# Mutating a nanobody against the acetolactate synthase small subunit

The target is the acetolactate synthase small subunit from Spirochaeta lutea, or possibly one domain of it: MHKERALKSQSKHLVSVYVQDGPGVSIRIALVFARRGYNIESFVGSETNKPGFSLVNIVASGDQEVLHQIINQLNRLVNVLEAREIDPKQTLQRELVLFKVNVDAEQRPEAVMIAQAAGCEIIEVLPEYISLQCVGTSEKIDGVVRIFSDFGIRELMRTGKVFLSR

The starting binder is a nanobody: EVQLVESGGGLVQAGESLRLSCAASGSTLIFYFAGWYRQPPGKQREGVAAILSDGNAYYAESVKGRFAISKANAKNTVYLQMNSLRPEDTAVYYCKVIDRDGAYWGQGTQVTVSS

Backbone model:
């Protein structure tokens, strides 16, 4: 099992699913992945510029051969107009994080310096913490969260990847 | 474990320049963050300059236009060029580096600026 999983390479896959809105569409999409043993890392859906139609951005990890079966099954769903894998190198991709960082008056100047260097927006400043927004690639967000971990992160919420094909 | 070796401190006269170096030894690292901090006599440590993995840099207002932070990834080294030094820049200067595995501090180097 170790050898077989290593050879198959558990890798991240970006999947775009264009759907006509309707009850239960999101659950049906998620089940296609779950029944095939794929782990969904993020699932982001939003109405498009065309009312009644949504784009679902999924980041999932698993075997490349199984992914083809997943894409085929997604395309057979009644509300799905198109499902396809997106090449990460051909993607406009962004993610947003909101987080609160523990800082007292002594630490605050350092935290502000780091936030400004990272291009974070400082949303609020309170005696015991500051609230920050950062927008960027997932890799940038990972780095920013790691940097602020030394201060202690009180709360954190990430959106997951939003992506469009180039 | 990563070790940070600072160098370049010393005694200089006001208006002169110094270049501080912070070399990381041990395993090769991908820095998320590298920064210079200073502790003036009798005061708390304060941030001076920072550089992120993408090359974006930030400076404390008191040093903007005089100090420049840079990195040499091939040498695992972070630099602080300090120009137009003033007596109020006198402090112990510390290097901090953050990577995936942790945060590391150097032991500090003394910078003394005489009037």
């Amino acid at each position: 099992m170790h050898k077989e999983r290593a050879l198959k390479s558990q890798s991240k896959h970006l999947v775009s699913v264009y759907v006509q809105d309707g009850p239960g569409v999101s659950i049906r999409i998620a089940l296609v992945f779950a029944r095939r043993g794929y782990n969904i890392e993020s699932f982001v859906g939003s109405e498009t510029n065309k009312p009644g139609f949504s784009l679902v951005n999924i980041v999932a990890s698993g075997d490349q051969e199984v992914l083809h079966q997943i894409i085929n099954q997604l395309n057979r769903l009644v509300n799905v107009l198109e499902a396809r894998e997106i090449d990460p190198k051909q993607t406009l991709q962004r993610e947003l994080v909101l987080f609160k960082v523990n800082v007292d008056a002594e630490q605050r100047p350092e935290a502000v310096m780091i936030a400004q260097a990272a291009g974070c927006e400082i949303i609020e400043v309170l005696p015991e913490y500051i609230s920050l927004q950062c927008v960027g690639t997932s890799e940038k967000i990972d780095g920013v969260v790691r940097i602020f971990s030394d201060f202690g992160i009180r709360e954190l919420m990430r959106t997951g990847k939003v992506f469009l094909s180039r | 474990e990563v070790q940070l070796v600072e160098s370049g401190g010393g005694l200089v006269q006001a208006g002169e320049s110094l270049r501080l170096s912070c070399a990381a030894s041990g395993s090769t690292l991908i820095f998320y963050f590298a920064g210079w901090y200073r502790q003036p006599p009798g005061k708390q440590r304060e941030g001076v300059a920072a550089i992120l993995s993408d090359g974006n840099a930030y400076y404390a207002e008191s040093v903007k236009g005089r100090f420049a932070i840079s990195k040499a990834n091939a040498k695992n080294t972070v630099y602080l060029q300090m120009n137009s030094l003033r007596p109020e820049d006198t402090a112990v200067y510390y290097c901090k580096v953050i990577d995936r595995d942790g945060a590391y501090w150097g032991q500090g180097t003394q910078v003394t600026v005489s009037s």

The target site is mostly helical. It offers nonpolar surface at Met113, Ile114, Ala117, Ala118, Gly143, Val144 and Ile147, along with polar Gln116 and charged Glu106, Glu110, Lys140, Arg146 and Asp150.

All structures and outcomes here are computed, and none has been confirmed by experiment. Every mutation is in the binder, whose three binding loops are CDR1, CDR2 and CDR3. Numbering is sequential along each chain and follows no antibody scheme.

## Leucine 52 to lysine, tyrosine 58 to valine, isoleucine 98 to tryptophan, arginine 100 to aspartate

The starting design cannot be placed reliably on the target, so these CDR2 and CDR3 residues have no known partners. Carrying all four mutations, the binder is predicted to attach less firmly. Its placement remains uncertain, leaving no contacts to explain the decline.

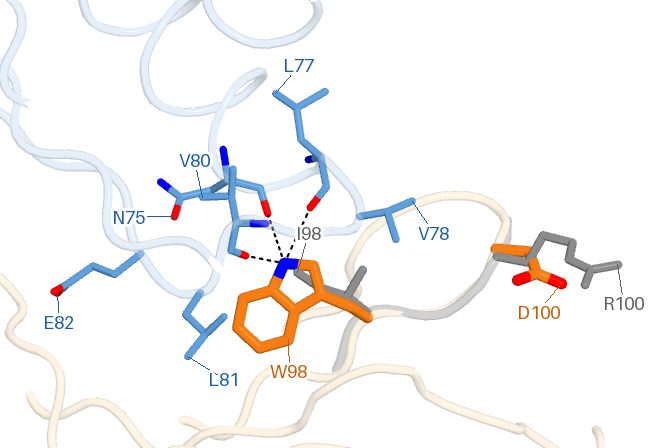
Isoleucine 98 to tryptophan and arginine 100 to aspartate, with the old binder overlaid on the new pose, old side chains gray, new ones orange, and target residues including Leu77, Val78 and Leu81 blue. In every panel, a dashed line is a polar contact in that particular model; a bond that most other predictions lack is treated as absent in the text.

## Asparagine 56 to glycine

Asn56, in CDR2, likewise has no known partner. If glycine is introduced, binding is expected to improve, and this candidate becomes the running best.

The binder now settles into a defined position, with Gly56 grazing the target's Ala117. So faint a contact explains little. Glycine may relieve crowding or permit a backbone turn that helps the loop fit.

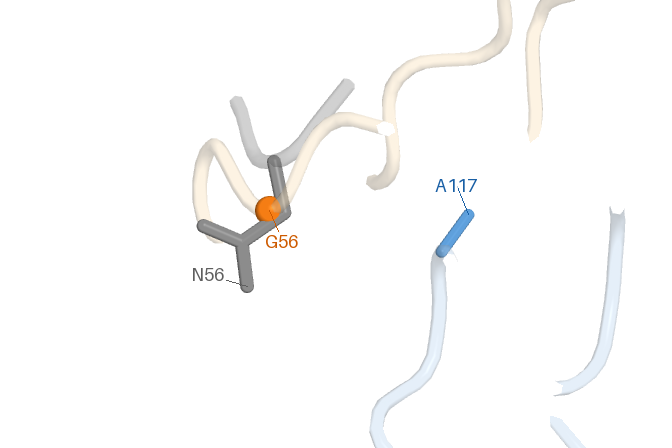
Asparagine 56 to glycine, beside target Ala117.

## Tyrosine 32 to histidine

Tyr32, in CDR1, rests against the target's Gly143, Arg146 and Ile147. When histidine replaces it, predicted binding weakens. His32 reaches the same three residues, but its smaller, more polar ring probably covers the exposed helix surface at Gly143 less well.

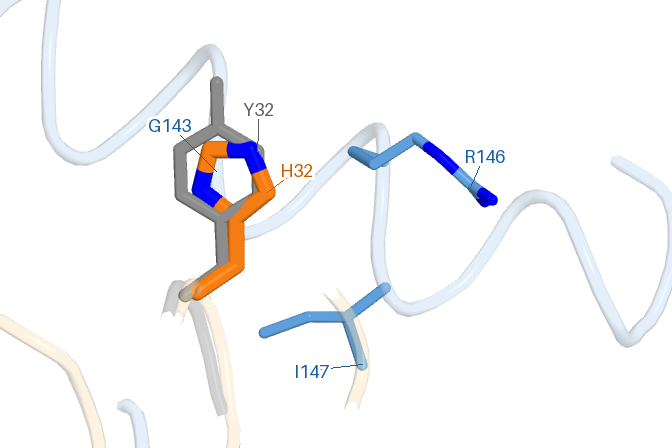
Tyrosine 32 to histidine, with target Gly143, Arg146 and Ile147.

## Tyrosine 32 to tryptophan, tyrosine 58 to methionine, glycine 102 to glutamate, alanine 103 to aspartate

Tyr32 covers the patch around target Gly143, while Tyr58 lies against target Met113, Gln116 and Ala117. In CDR3, Gly102 and Ala103 skim target Arg146, and Ala103 also skims Asp150.

This candidate is modelled to bind far less tightly than the running best, and it has no dependable pose. An oversized ring at 32 or a negative charge near target Asp150 could contribute, but the effects cannot be separated.

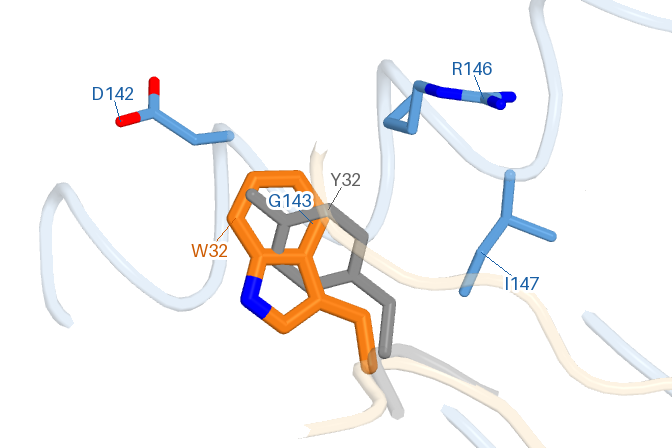
Tyrosine 32 to tryptophan, with target Asp142, Gly143, Arg146 and Ile147.

## Tyrosine 32 to asparagine, glycine 56 to phenylalanine, alanine 57 to methionine, aspartate 99 to glutamine

Besides Tyr32 on its helical patch, these are light contacts: Gly56 and Ala57 brush target Ala117, and Asp99 brushes target Arg146. With these mutations, computed binding suffers badly, and the binder's position becomes unclear. Losing a ring in CDR1 and crowding CDR2 are both plausible causes.

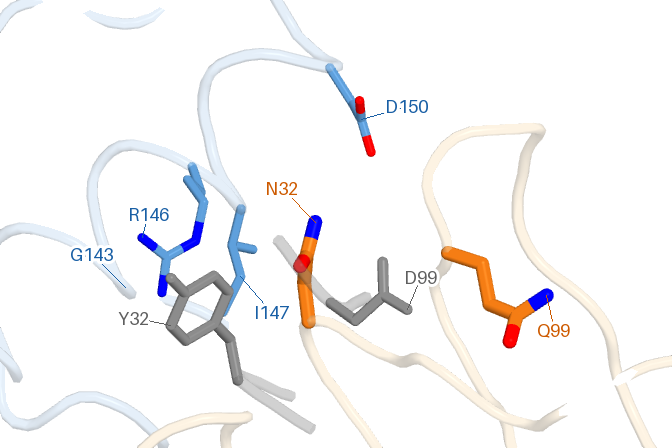
Tyrosine 32 to asparagine and aspartate 99 to glutamine, with target Gly143, Arg146, Ile147 and Asp150.

## Leucine 52 to asparagine, aspartate 99 to serine

Leu52 sits against the target's Ala117 and Ala118, while Asp99 just reaches its Arg146. Relative to the running best, predicted binding deteriorates sharply, and no reliable pose emerges. Alanine methyl groups suit leucine better than a polar amide, which may explain the loss, although the serine could also matter.

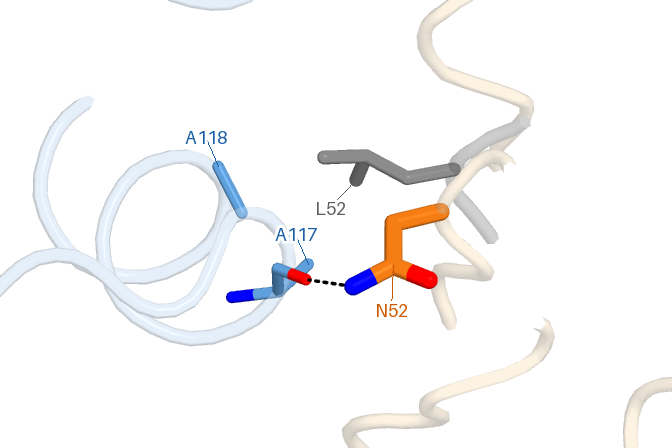
Leucine 52 to asparagine, with target Ala117 and Ala118.

## Threonine 28 to serine, phenylalanine 33 to leucine, serine 53 to alanine, aspartate 99 to asparagine

Phe33, in CDR1, presses on target Ile114 and Ile147. Asp99 grazes target Arg146, and Thr28 and Ser53 have no consistent partner. Carrying this set, the binder is expected to attach less firmly. Its placement is uncertain. Leucine may span the two isoleucines less fully than a ring, but that change is not tested alone.

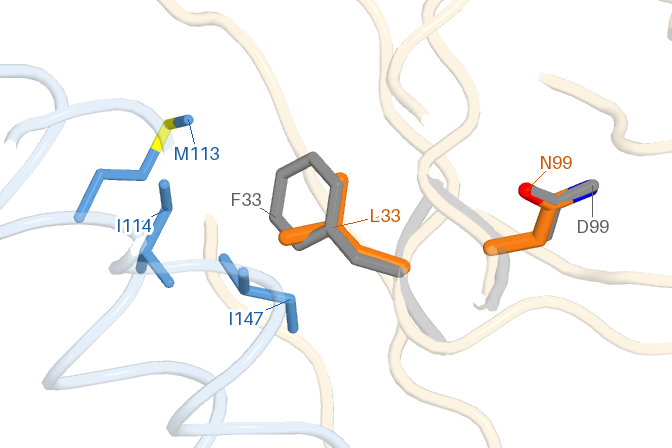
Phenylalanine 33 to leucine and aspartate 99 to asparagine, with target Met113, Ile114 and Ile147.

## Aspartate 101 to glutamate

Asp101, in CDR3, makes glancing contact with target Arg146. If glutamate is introduced, predicted binding stays about the same, so the mutation is not kept. Glu101 meets the arginine just as lightly, suggesting that a longer reach adds little here.

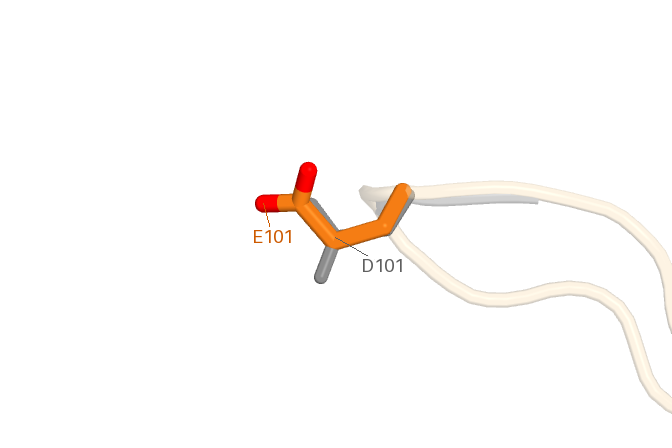
Aspartate 101 to glutamate, with no target residue near enough to draw.

## Phenylalanine 33 to valine, aspartate 101 to tyrosine

Phe33 bridges target Ile114 and Ile147, and Asp101 lies at the fringe of target Arg146. When both are replaced, modelled binding weakens greatly, and the pose is no longer trustworthy. Valine may be too short to fill the ring's space, though this pair alone cannot assign the blame.

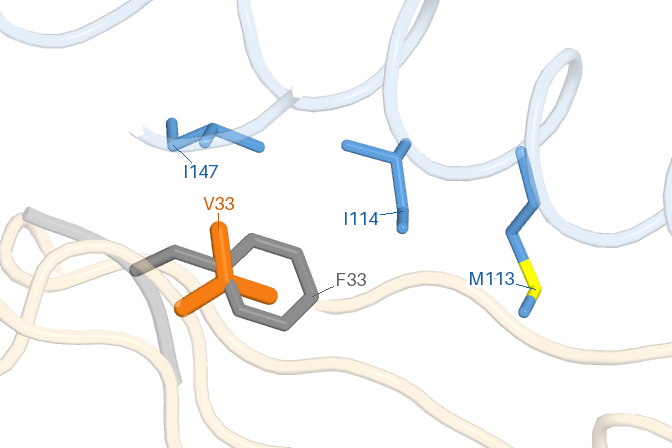
Phenylalanine 33 to valine, with target Met113, Ile114 and Ile147.

## Alanine 57 to threonine, alanine 103 to threonine

Ala57 skims target Ala117, and Ala103 skims target Arg146 and Asp150. This candidate is predicted to bind far more tightly than the running best and takes its place, adding both threonines to Gly56.

Thr103 forms hydrogen bonds to target Arg146 and Asp150, and the binder's Gly102 gains a backbone hydrogen bond to that arginine. Thr57 only brushes target Gln116 and Ala117. A hydroxyl can both accept a bond from arginine and donate one to aspartate, an appealing explanation, but the gain belongs to the two mutations together.

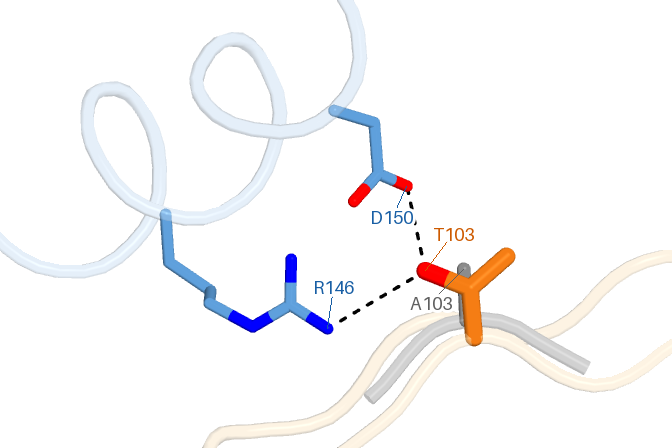
Alanine 103 to threonine, with target Arg146 and Asp150.

## Threonine 103 to proline

Thr103 bonds to both Arg146 and Asp150 on the target. With proline there, computed binding suffers.

Pro103 rests against Asp150, but both hydrogen bonds disappear, as does the one from binder Gly102 to target Arg146. Proline lacks a hydroxyl and restricts the backbone, so this single mutation supports the idea that the polar network matters.

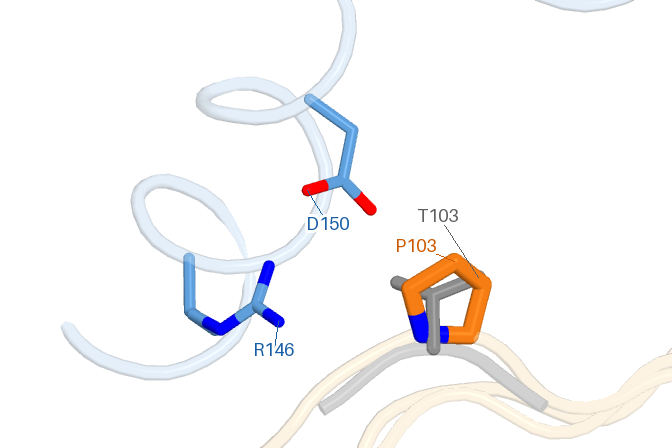
Threonine 103 to proline, with target Arg146 and Asp150.

## Glycine 56 to methionine, glycine 102 to proline

Gly56 grazes target Ala117, and the Gly102 backbone bonds to target Arg146. Relative to the running best, predicted binding deteriorates severely, and the binder has no clear placement. Either loop may depend on glycine's small size or backbone freedom.

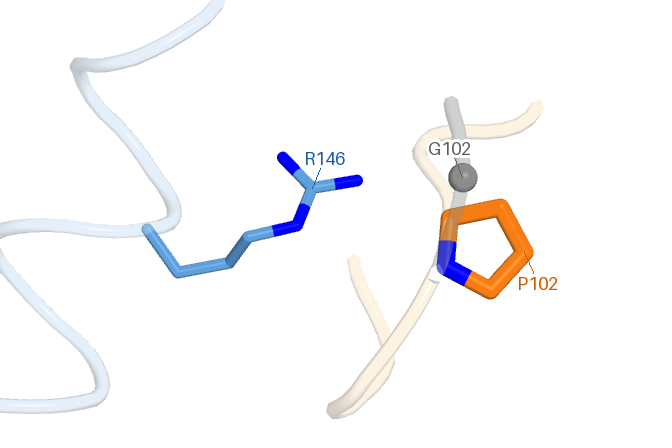
Glycine 102 to proline, beside target Arg146.

## Phenylalanine 33 to serine, threonine 103 to tyrosine

Phe33 covers target Ile114 and Ile147, while Thr103 links target Arg146 and Asp150. Carrying both mutations, the binder is expected to attach far less firmly. It finds no convincing pose. Serine probably leaves the isoleucines uncovered, and tyrosine may hold its hydroxyl too far out to stand in for threonine.

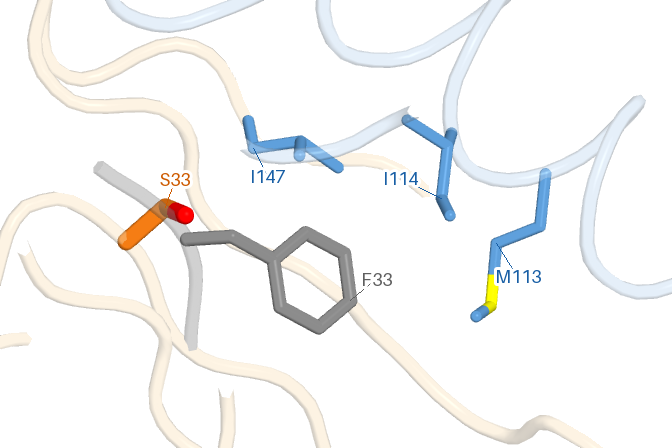
Phenylalanine 33 to serine, overlaid on the earlier design's pose, with target Met113, Ile114 and Ile147.

## Phenylalanine 31 to tyrosine, serine 53 to alanine, tyrosine 58 to glycine, aspartate 101 to tyrosine

Phe31 and Ser53 have no lasting contacts. Tyr58 lies against target Met113, Gln116 and Ala117, and Asp101 brushes target Arg146. If all four mutations are introduced, predicted binding improves, making this the running best.

Gly58 only skims the ring's former partners, but the binder's Tyr59 gains a backbone hydrogen bond to target Gln116. Tyr31 and Ala53 still lack steady partners, and Tyr101 touches Arg146 lightly. Elsewhere, binder Tyr37 loses its packing against target Met113, and binder Arg100 loses a backbone bond to target Arg146.

Removing the ring may let the backbone approach more closely, though no mutation can be credited individually. Ala53 and Tyr101 are evidently tolerable here, which adds suspicion to the Phe33 replacements they accompanied earlier.

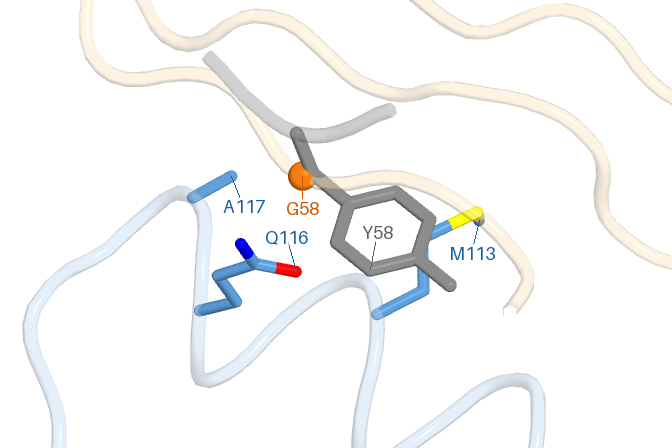
Tyrosine 58 to glycine, with target Met113, Gln116 and Ala117.

## Tyrosine 32 to glycine, alanine 50 to glycine, threonine 57 to leucine, isoleucine 98 to leucine

Tyr32 and Ile98 both lean on target Arg146 and Ile147, with the tyrosine also covering Gly143. Ala50 meets target Met113, and Thr57 grazes target Gln116 and Ala117. When these mutations are applied, modelled binding weakens greatly.

Gly32 has no steady contact, and Gly50 only brushes target Met113 and Ala117, while both leucines keep their predecessors' contacts. The binder also loses the salt bridge from Lys96 to target Glu110 and the bonds from Gly102 and Thr103 to target Arg146. Reduced packing may be loosening the wider interface.

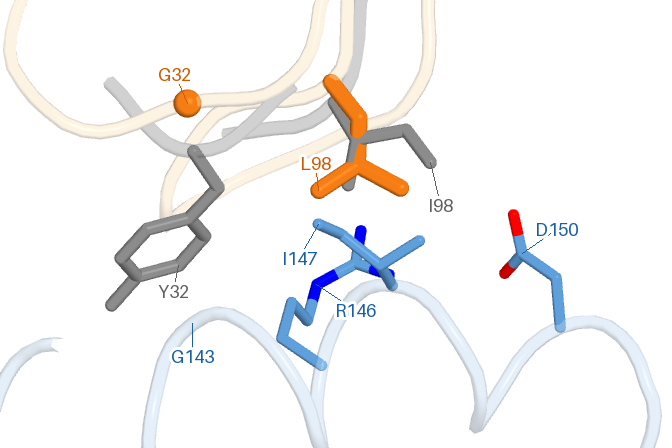
Isoleucine 98 to leucine and tyrosine 32 to glycine, with target Gly143, Arg146, Ile147 and Asp150.

## The resulting design

The overall best design is: EVQLVESGGGLVQAGESLRLSCAASGSTLIYYFAGWYRQPPGKQREGVAAILADGGTGYAESVKGRFAISKANAKNTVYLQMNSLRPEDTAVYYCKVIDRYGTYWGQGTQVTVSS

It carries Tyr31, Ala53, Gly56, Thr57, Gly58, Tyr101 and Thr103. It is predicted to bind far better than the start, with a confidently modelled interface.

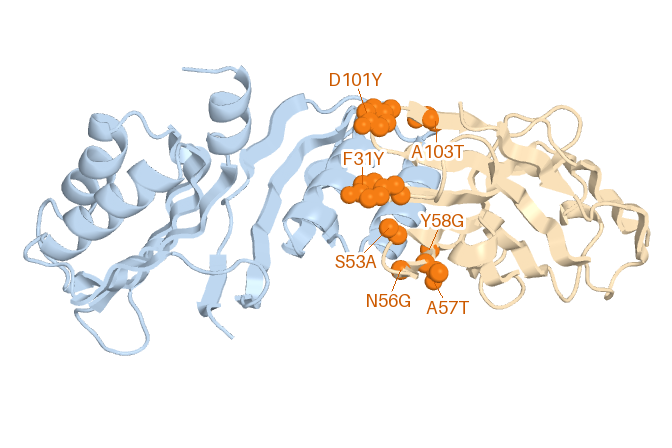
The whole complex, with the target pale blue, the binder pale orange and side chains that differ from the start as orange spheres.

## What this target wants

The predictions favor a hydrophobic core. The binder's Tyr32, Phe33, Leu52 and Ile98 converge on target Ile147 and cover its neighbors, while small Ala50 meets target Met113. Tyrosine outperforms histidine at 32 in a direct comparison; evidence for the other core positions comes from contacts and combined mutations.

Around that core, they favor matched polar groups. A compact hydroxyl side chain at binder position 103 links target Arg146 and Asp150, and the backbones of binder Asp99 and Gly102 also hold that arginine. Binder Asp54 and Lys96 form salt bridges with target Lys140 and Glu110, respectively. Framework Tyr37 and Gln44 bond to target Glu110 and Glu106, and the Tyr59 backbone bonds to target Gln116. These last five binder positions are untested by mutation.

In CDR2, the predictions favor glycine at 56 and accommodate it at 58. They argue against shrinking the core side chains or making them polar, adding bulk at 56, and putting proline or acidic residues at 102 or 103, although most of these warnings rest on mutations made together.